The starting design was a minibinder of 79 residues directed at the plant V-type proton ATPase subunit E2.

Target sequence: MNDADVSKQIQQMVRFIRQEAEEKANEISISAEEEFNIERLQLLESAKRKLRQDYDRKLKQVDIRKRIDYSTQLNASRIKYLQAQDDVVTAMKDSAAKDLLRVSNDKNNYKKLLKSLIIESLLRLKEPSVLLRCREMDKKVVESVIEDAKRQYAEKAKVGSPKITIDEKVFLPPPPNPKLPDSHDPHCSGGVVLASQDGKIVCENTLDARLDVAFRQKLPQIRTRLVGAPETSRA

Starting binder sequence: SEEQLRRAARHFARVLRRNRRKLREAAGLDDDDPEETERRMRDLLEAFIELLSAVLGGEPTPEQIERVLESFRRIIAEQ

Structure prediction before any mutation:
Amino acid sequence: MNDADVSKQIQQMVRFIRQEAEEKANEISISAEEEFNIERLQLLESAKRKLRQDYDRKLKQVDIRKRIDYSTQLNASRIKYLQAQDDVVTAMKDSAAKDLLRVSNDKNNYKKLLKSLIIESLLRLKEPSVLLRCREMDKKVVESVIEDAKRQYAEKAKVGSPKITIDEKVFLPPPPNPKLPDSHDPHCSGGVVLASQDGKIVCENTLDARLDVAFRQKLPQIRTRLVGAPETSRA
Amino acid sequence: SEEQLRRAARHFARVLRRNRRKLREAAGLDDDDPEETERRMRDLLEAFIELLSAVLGGEPTPEQIERVLESFRRIIAEQ
Repeated sequence: MNDADVSKQIQQMVRFIRQEAEEKANEISISAEEEFNIERLQLLESAKRKLRQDYDRKLKQVDIRKRIDYSTQLNASRIKYLQAQDDVVTAMKDSAAKDLLRVSNDKNNYKKLLKSLIIESLLRLKEPSVLLRCREMDKKVVESVIEDAKRQYAEKAKVGSPKITIDEKVFLPPPPNPKLPDSHDPHCSGGVVLASQDGKIVCENTLDARLDVAFRQKLPQIRTRLVGAPETSRA
Repeated sequence: SEEQLRRAARHFARVLRRNRRKLREAAGLDDDDPEETERRMRDLLEAFIELLSAVLGGEPTPEQIERVLESFRRIIAEQ
């Protein structure tokens, strides 16, 4: 071998080493670019995902607030509606109560009413001896009907005539004084209270008590007439 | 007595007329449905007559109720 052949082999080795170094440098550059692009895409997808989560969270919060606001408004409307119903129904009871105050003004009809109330009370108690309470202003009217009431009760119930004692010590309250409209004193529109001799069984048959009982019994029907027939619930 | 019921029904009919808006709210009616409002007023007036009759020990016939209601139709219809 001469020096020209050795030099040629060295040059080939140098070119091979340079080519391999350039290929590795290119591979590193491509790999670095790929890693950079992958990281960039991952950051973009992470940002998109976070932004979507933020919007989804905000949408849920808006939906929850909307449901709460709707429920609050619905409850307020229901309360107003129920209060209006109660006001109308109470106005009916109050109007009836005011008119009951006038019942005793018609002496003839009131006398007949008191007699029927006494008979009804006797039929409920079915006691041989009773104590009767009335308003002081009604005492004479009650005395005038008491014997006829006993007779009709005895005939109707097929029993002996009962003993009725009018309580002269304690009277039912008078009607409200129209000159003192703000008085909170007890009052009675009329009627009678009968009690057994021992006082353990009491039949309160005042107009006021009858109104309370009748109103409570009729209240569902009154409410139905106010709101109309119940709507069929949606199936 | 029928006269007592008629007087009481007149008083309550005036209460209903005075409170027409509150009645409409309680019944869940629109402002533009006066026929339904009057029907509800009539029904309530009938219930009132029945209530007072029960308190006074009477049982009014449907004919007696209708006569009392008819006599106050004008009061109910005023609005």

Residues numbered 80 and above in this account belong to the target, and lower numbers to the binder. The binder's second helix laid Leu44, Phe48, Leu51 and Val55 along a largely nonpolar, helical surface that included Met92, Ala96, Leu100, Leu211 and Leu226. Its first helix ran alongside, reaching from Asp99 to Ala84. Salt bridges joined Lys22 to Asp87 and Glu50 to Arg225. All structures and outcomes were obtained by computation, and none was measured experimentally.

## Round 1

Alanine 8 was changed to glutamate, aspartate 43 to threonine and glutamate 46 to aspartate. Ala8 had rested against Asp99 and Asp43 against Arg225, which Glu46 only grazed. These changes greatly decreased predicted affinity. Thr43 and Asp46 both bonded to Arg225, but Glu8 brought its negative charge beside Asp99, and His11 lost its hydrogen bond to Arg102. Repulsion may have outweighed the gains.

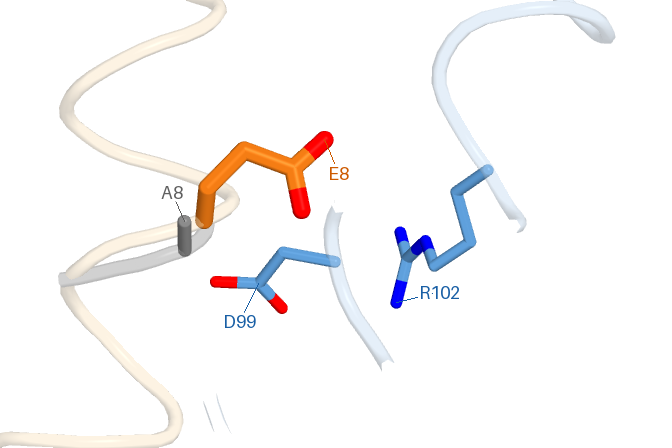
Binder alanine 8 to glutamate near Asp99 and Arg102, with the old side chain gray, the new one orange and target residues blue. Here and below, any dashes link polar atoms that lie close in one sampled model; the text goes by what most predictions agree on, which may be fewer bonds.

## Round 2

Glutamine 4 became arginine, alanine 27 aspartate and phenylalanine 48 glutamate. The first two had been marginal to the interface, whereas Phe48 lay across Met92, Ser95 and Ala96. Predicted affinity fell far below that of the working design, and no reliable complex emerged. One plausible cause was the exchange of an aromatic ring for a carboxylate, which is costly to bury against nonpolar residues.

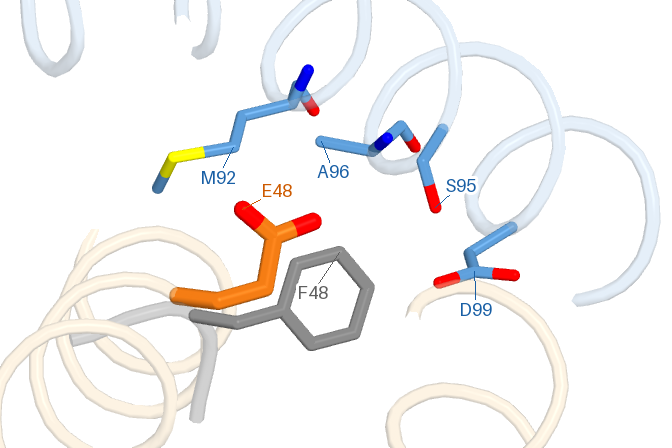
Phenylalanine 48 to glutamate, with Met92, Ser95, Ala96 and Asp99.

## Round 3

The mutations were phenylalanine 12 to asparagine, alanine 47 to leucine and valine 55 to arginine. Phe12 had contacted Met92, Ala47 had met Arg225, and Val55 had nestled among Leu100, Arg210 and Leu211. Together they probably impaired binding severely. The binder could not be placed with confidence. Arg55 may have been too long and too positive beside Arg210, while Asn12 offered Met92 little nonpolar cover.

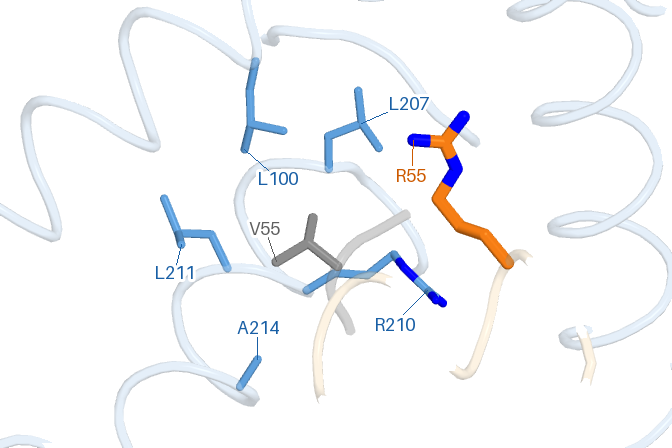
Valine 55 to arginine, with Leu100, Arg210, Leu211 and Ala214.

## Round 4

Glutamine 4 was replaced by asparagine, glutamate 50 by glutamine and valine 55 by glutamate. Gln4 had been peripheral, Glu50 had paired with Arg225, and Val55 had touched Leu100 and Leu211. Predicted binding dropped steeply, and the binder's position was uncertain. Neutral Gln50 could not keep a salt bridge, and the leucines around position 55 probably suited neither sign of charge.

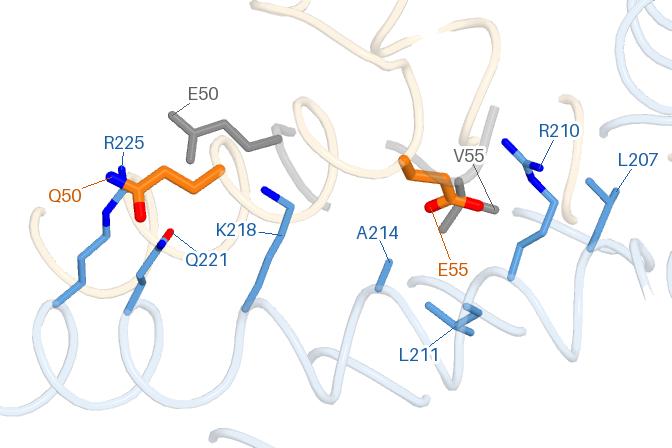
Valine 55 to glutamate and glutamate 50 to glutamine, with Arg210, Leu211 and Arg225.

## Round 5

Histidine 11, hydrogen-bonded to Asp99 and Arg102, was changed to asparagine. Arginine 21 to glutamate and aspartate 30 to proline altered residues without lasting target contacts. Predicted affinity held roughly steady, and the working design was retained. Asn11 bonded to Asp99 alone, suggesting that the link to Arg102 was dispensable.

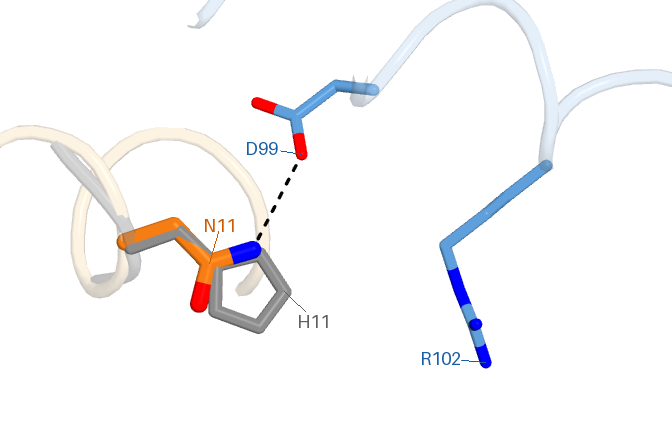
Histidine 11 to asparagine, with Asp99 and Arg102.

## Round 6

Lysine 22 became arginine, leucine 51 lysine and leucine 56 glutamine. Lys22 had paired with Asp87, Leu56 had touched Val103, and Leu51 had sat among Met92, Leu211, Ala214, Phe215 and Lys218. The changes sharply reduced computed affinity and left no dependable binding arrangement. Arginine preserved the charge at position 22, so the likelier causes were the lost leucines, especially with Lys51 directed into a nonpolar pocket beside Lys218.

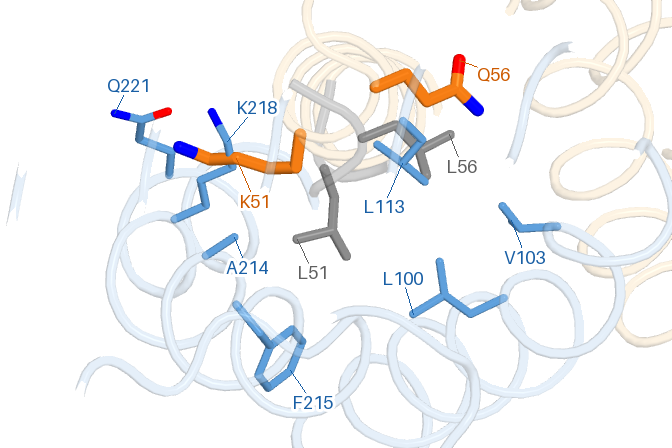
Leucine 51 to lysine and leucine 56 to glutamine, with Val103, Phe215 and Lys218.

## Round 7

The next variant carried phenylalanine 12 to methionine, alanine 27 to valine and alanine 54 to threonine. Phe12 had leaned on Met92, while Ala27 skimmed Leu226 and Ala54 skimmed Arg210, Ala214 and Lys218. Predicted affinity decreased relative to the working design. Met12 kept its partner, Val27 reached Leu226, and Thr54 met Ala214 and Lys218, with a backbone hydrogen bond to Arg210. However, Leu51 parted from Met92, so the added bulk may have disturbed the central fit.

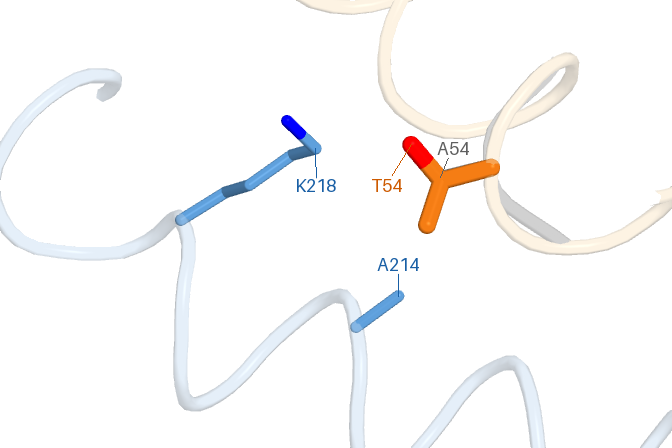
Alanine 54 to threonine, with Ala214 and Lys218.

## Round 8

Glutamine 4 was changed to arginine, aspartate 43 to tyrosine and valine 55 to leucine. Gln4 had brushed Asn109, Asp43 had adjoined Arg225, and Val55 had contacted Leu100, Arg210 and Leu211. The combination probably weakened binding greatly. Arg4 hydrogen-bonded to Asn109 and Tyr43 reached Arg234, but Leu55 traded Leu100 for Ala214. Leu51 lost Met92, and His11 lost its hydrogen bonds. Position 55 may have had little room for anything longer than valine.

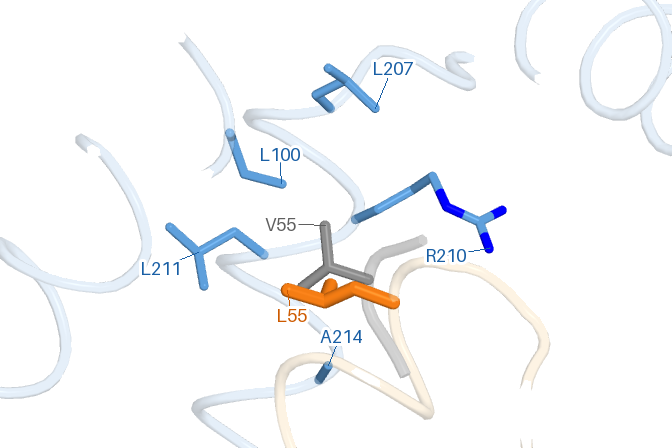
Valine 55 to leucine, with Leu100, Arg210, Leu211 and Ala214.

## Round 9

Phenylalanine 12 became isoleucine, leucine 44 lysine and leucine 56 phenylalanine. Phe12 and Leu44 had shared Met92, with Leu44 also touching Leu226, and Leu56 had met Val103. Modelled binding dropped markedly, without a credible docked structure. Placing a charge between Met92 and Leu226 was a likely cause, although the two changes of shape could have contributed.

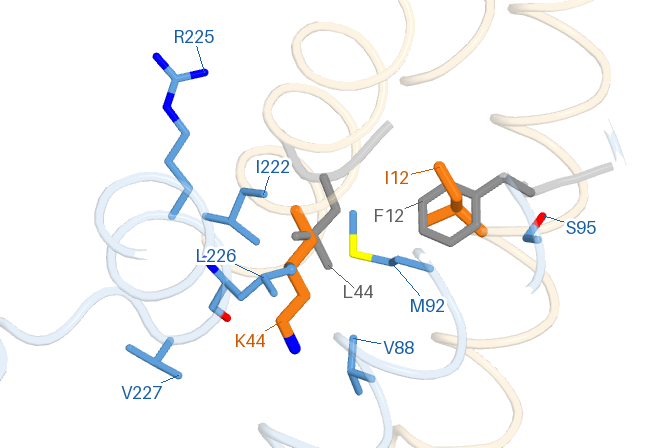
Leucine 44 to lysine and phenylalanine 12 to isoleucine, with Val88, Met92 and Leu226.

## Round 10

The mutations were leucine 23 to valine, glutamate 25 to isoleucine and leucine 29 to isoleucine. Leu23 had only grazed Val88 and Leu226, Glu25 had lain loosely by Lys80, Tyr81 and Ala84, and Leu29, in a loop, had no steady partner. Predicted affinity rose, and this variant became the working design. Val23 settled against Val88 and Ile25 against Lys80 and Ala84, while Ile29 stayed clear. Closer nonpolar packing probably outweighed a new approach of Arg21 to the like-charged Lys80.

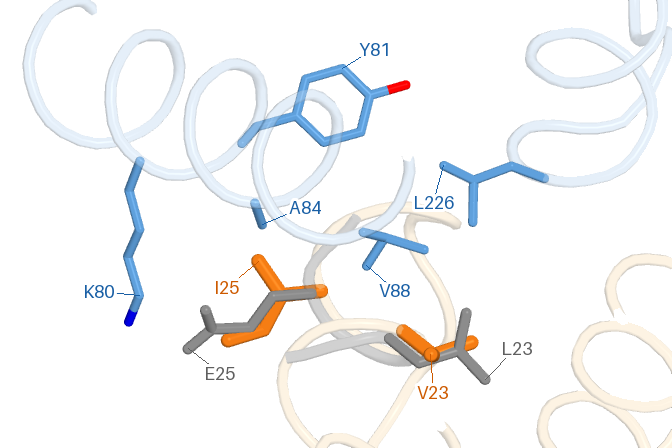
Glutamate 25 to isoleucine and leucine 23 to valine, with Lys80, Ala84 and Val88.

## Round 11

Alanine 8 was changed to proline, and leucines 44 and 52 to tyrosine. Ala8 had touched Asp99, Leu44 had bridged Met92 and Leu226, and Leu52 had covered Ala96. These changes strongly decreased predicted affinity. Tyr44 added contact with Val88 and a hydrogen bond to the Met92 backbone, but the binder shifted. Pro8 and Tyr52 left the target, and Phe12 lost Met92. The rings may have been too large, and proline may have distorted the first helix.

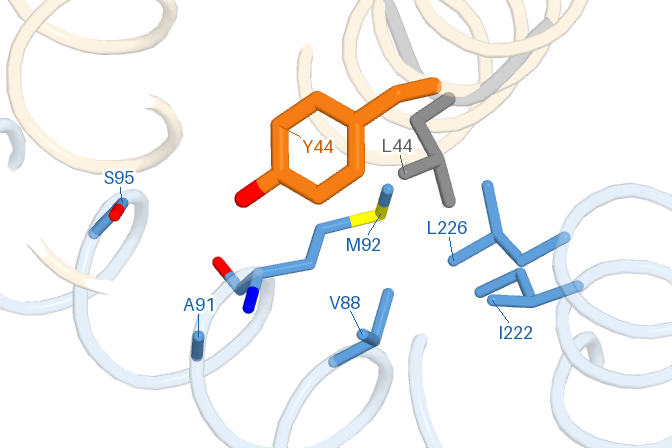
Leucine 44 to tyrosine, with Val88, Met92 and Leu226.

## Round 12

Alanine 26 became glycine, arginine 40 tyrosine and leucine 51 alanine. Ala26 had fitted against Ala84, Gln85 and Leu226, Arg40 had hydrogen-bonded to the backbone of Leu226 and Val227, and Leu51 had occupied the pocket by Phe215. Computed affinity was far lower than in the working design. Gly26 kept only its backbone bond to Gln85, Tyr40 lay against Leu226 without hydrogen bonds, and Ala51 scarcely reached the target. Lost packing and lost polar anchoring probably both mattered.

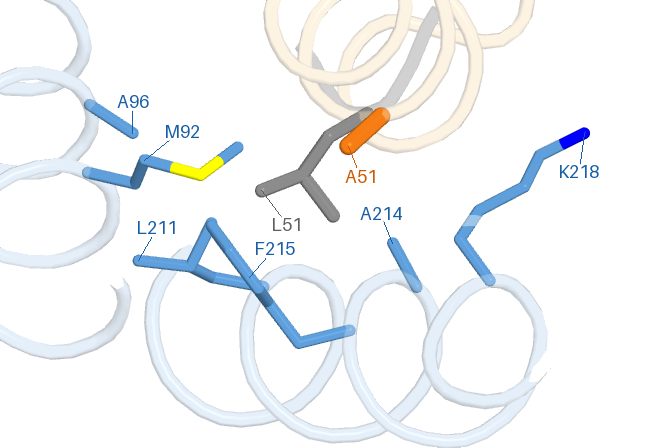
Leucine 51 to alanine, with Met92, Leu211, Phe215 and Lys218.

## Round 13

Histidine 11 was changed to aspartate, isoleucine 25 to arginine and methionine 41 to leucine. His11 by then only brushed the target, Ile25 touched Lys80 and Ala84, and Met41 had no steady partner. The mutations probably made little difference to binding and were not kept. Asp11 formed a salt bridge with Arg102 but approached Asp99. Arg25 gave up the isoleucine's packing, while Arg21 moved away from Lys80. Gains and losses may have cancelled.

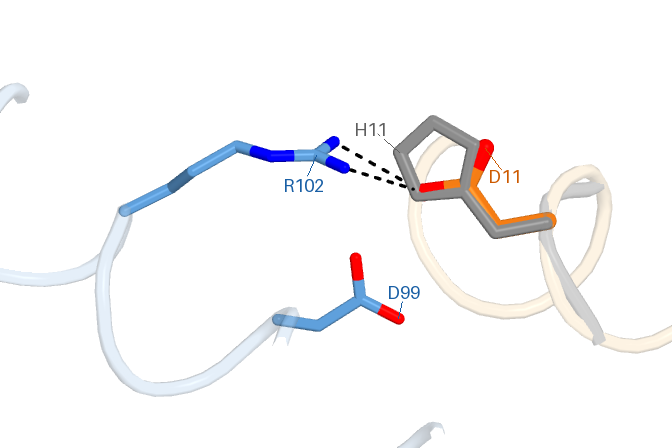
Histidine 11 to aspartate, with Asp99 and Arg102.

## Round 14

Valine 23 became lysine, glutamate 46 glutamine and phenylalanine 48 methionine. Val23 had contacted Val88, Glu46 had grazed Arg225, and Phe48 had covered Met92, Ser95 and Ala96. Predicted binding dropped heavily, and no trustworthy placement was found. Lysine was probably a poor partner for Val88, and methionine, though nonpolar, may not have replaced the broad ring of Phe48.

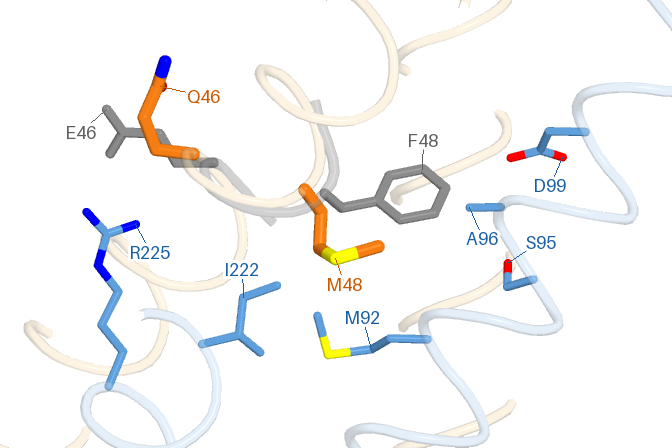
Phenylalanine 48 to methionine and glutamate 46 to glutamine, with Met92, Ala96 and Arg225.

## Round 15

The mutations were glutamine 4 to methionine, aspartate 43 to glycine and serine 71 to glutamate. Gln4 had skirted Val103, Asp106 and Asn109, Asp43 now only grazed Arg225, and Ser71, in the third helix, had no lasting target contact. Predicted affinity rose, and the variant became the working design. Met4 lay against Arg102 and Val103, Gly43 made a backbone hydrogen bond to Arg225, and Glu71 stayed clear. Glu46 gained a salt bridge to Arg225, and Leu52 reached Leu100. The added nonpolar contact may have helped, as similar bonds to Arg225 had not rescued the variant in round 1.

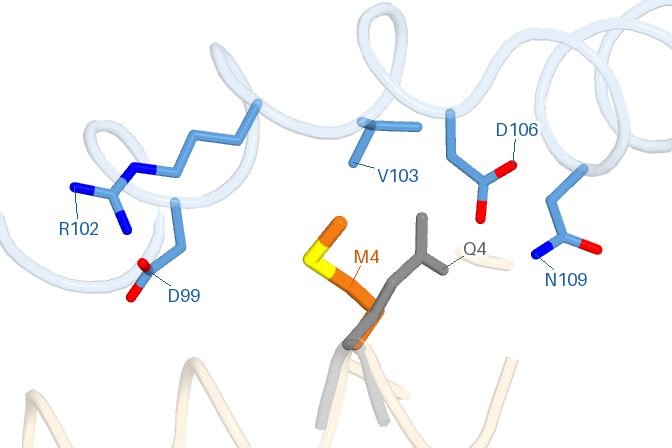
Glutamine 4 to methionine, with Arg102, Val103 and Asn109.

## What the target asked of a binder

The best design combined the mutations of rounds 10 and 15. It was predicted to bind better than the starting design, with a confidently modelled interface.

Final binder sequence: SEEMLRRAARHFARVLRRNRRKVRIAAGIDDDDPEETERRMRGLLEAFIELLSAVLGGEPTPEQIERVLEEFRRIIAEQ

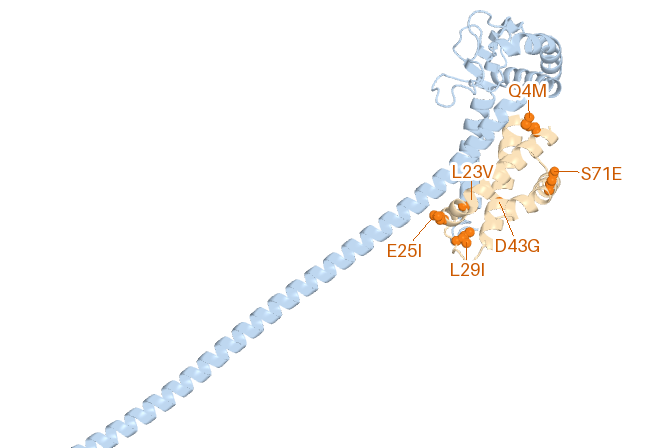
The final complex, with the target pale blue, the binder pale orange and side chains that differ from the start as orange spheres.

Because mutations always came in groups, individual preferences remained inferences. The predictions favored a closely fitted nonpolar core: Leu44 between Met92 and Leu226, the Phe48 ring over Met92 and Ala96, Leu51 in the Phe215 pocket and compact Val55 against Leu100 and Leu211. Phe12, Leu52 and Leu56 flanked it. Every variant that altered these positions fared worse, whether it introduced charge or changed size or shape.

Around the core, the predictions favored keeping small residues at positions 8 and 26, Lys22 opposite Asp87, Arg40 at the Leu226 and Val227 backbone, and acidic side chains at positions 46 and 50 near Arg225. Position 11 tolerated other polar residues. Predicted gains came with nonpolar side chains at loosely fitted edges, namely Met4, Val23 and Ile25, and with glycine at position 43. The computed results argued against buried charge, an acid at position 8 facing Asp99, and added contacts that came at the expense of the central fit.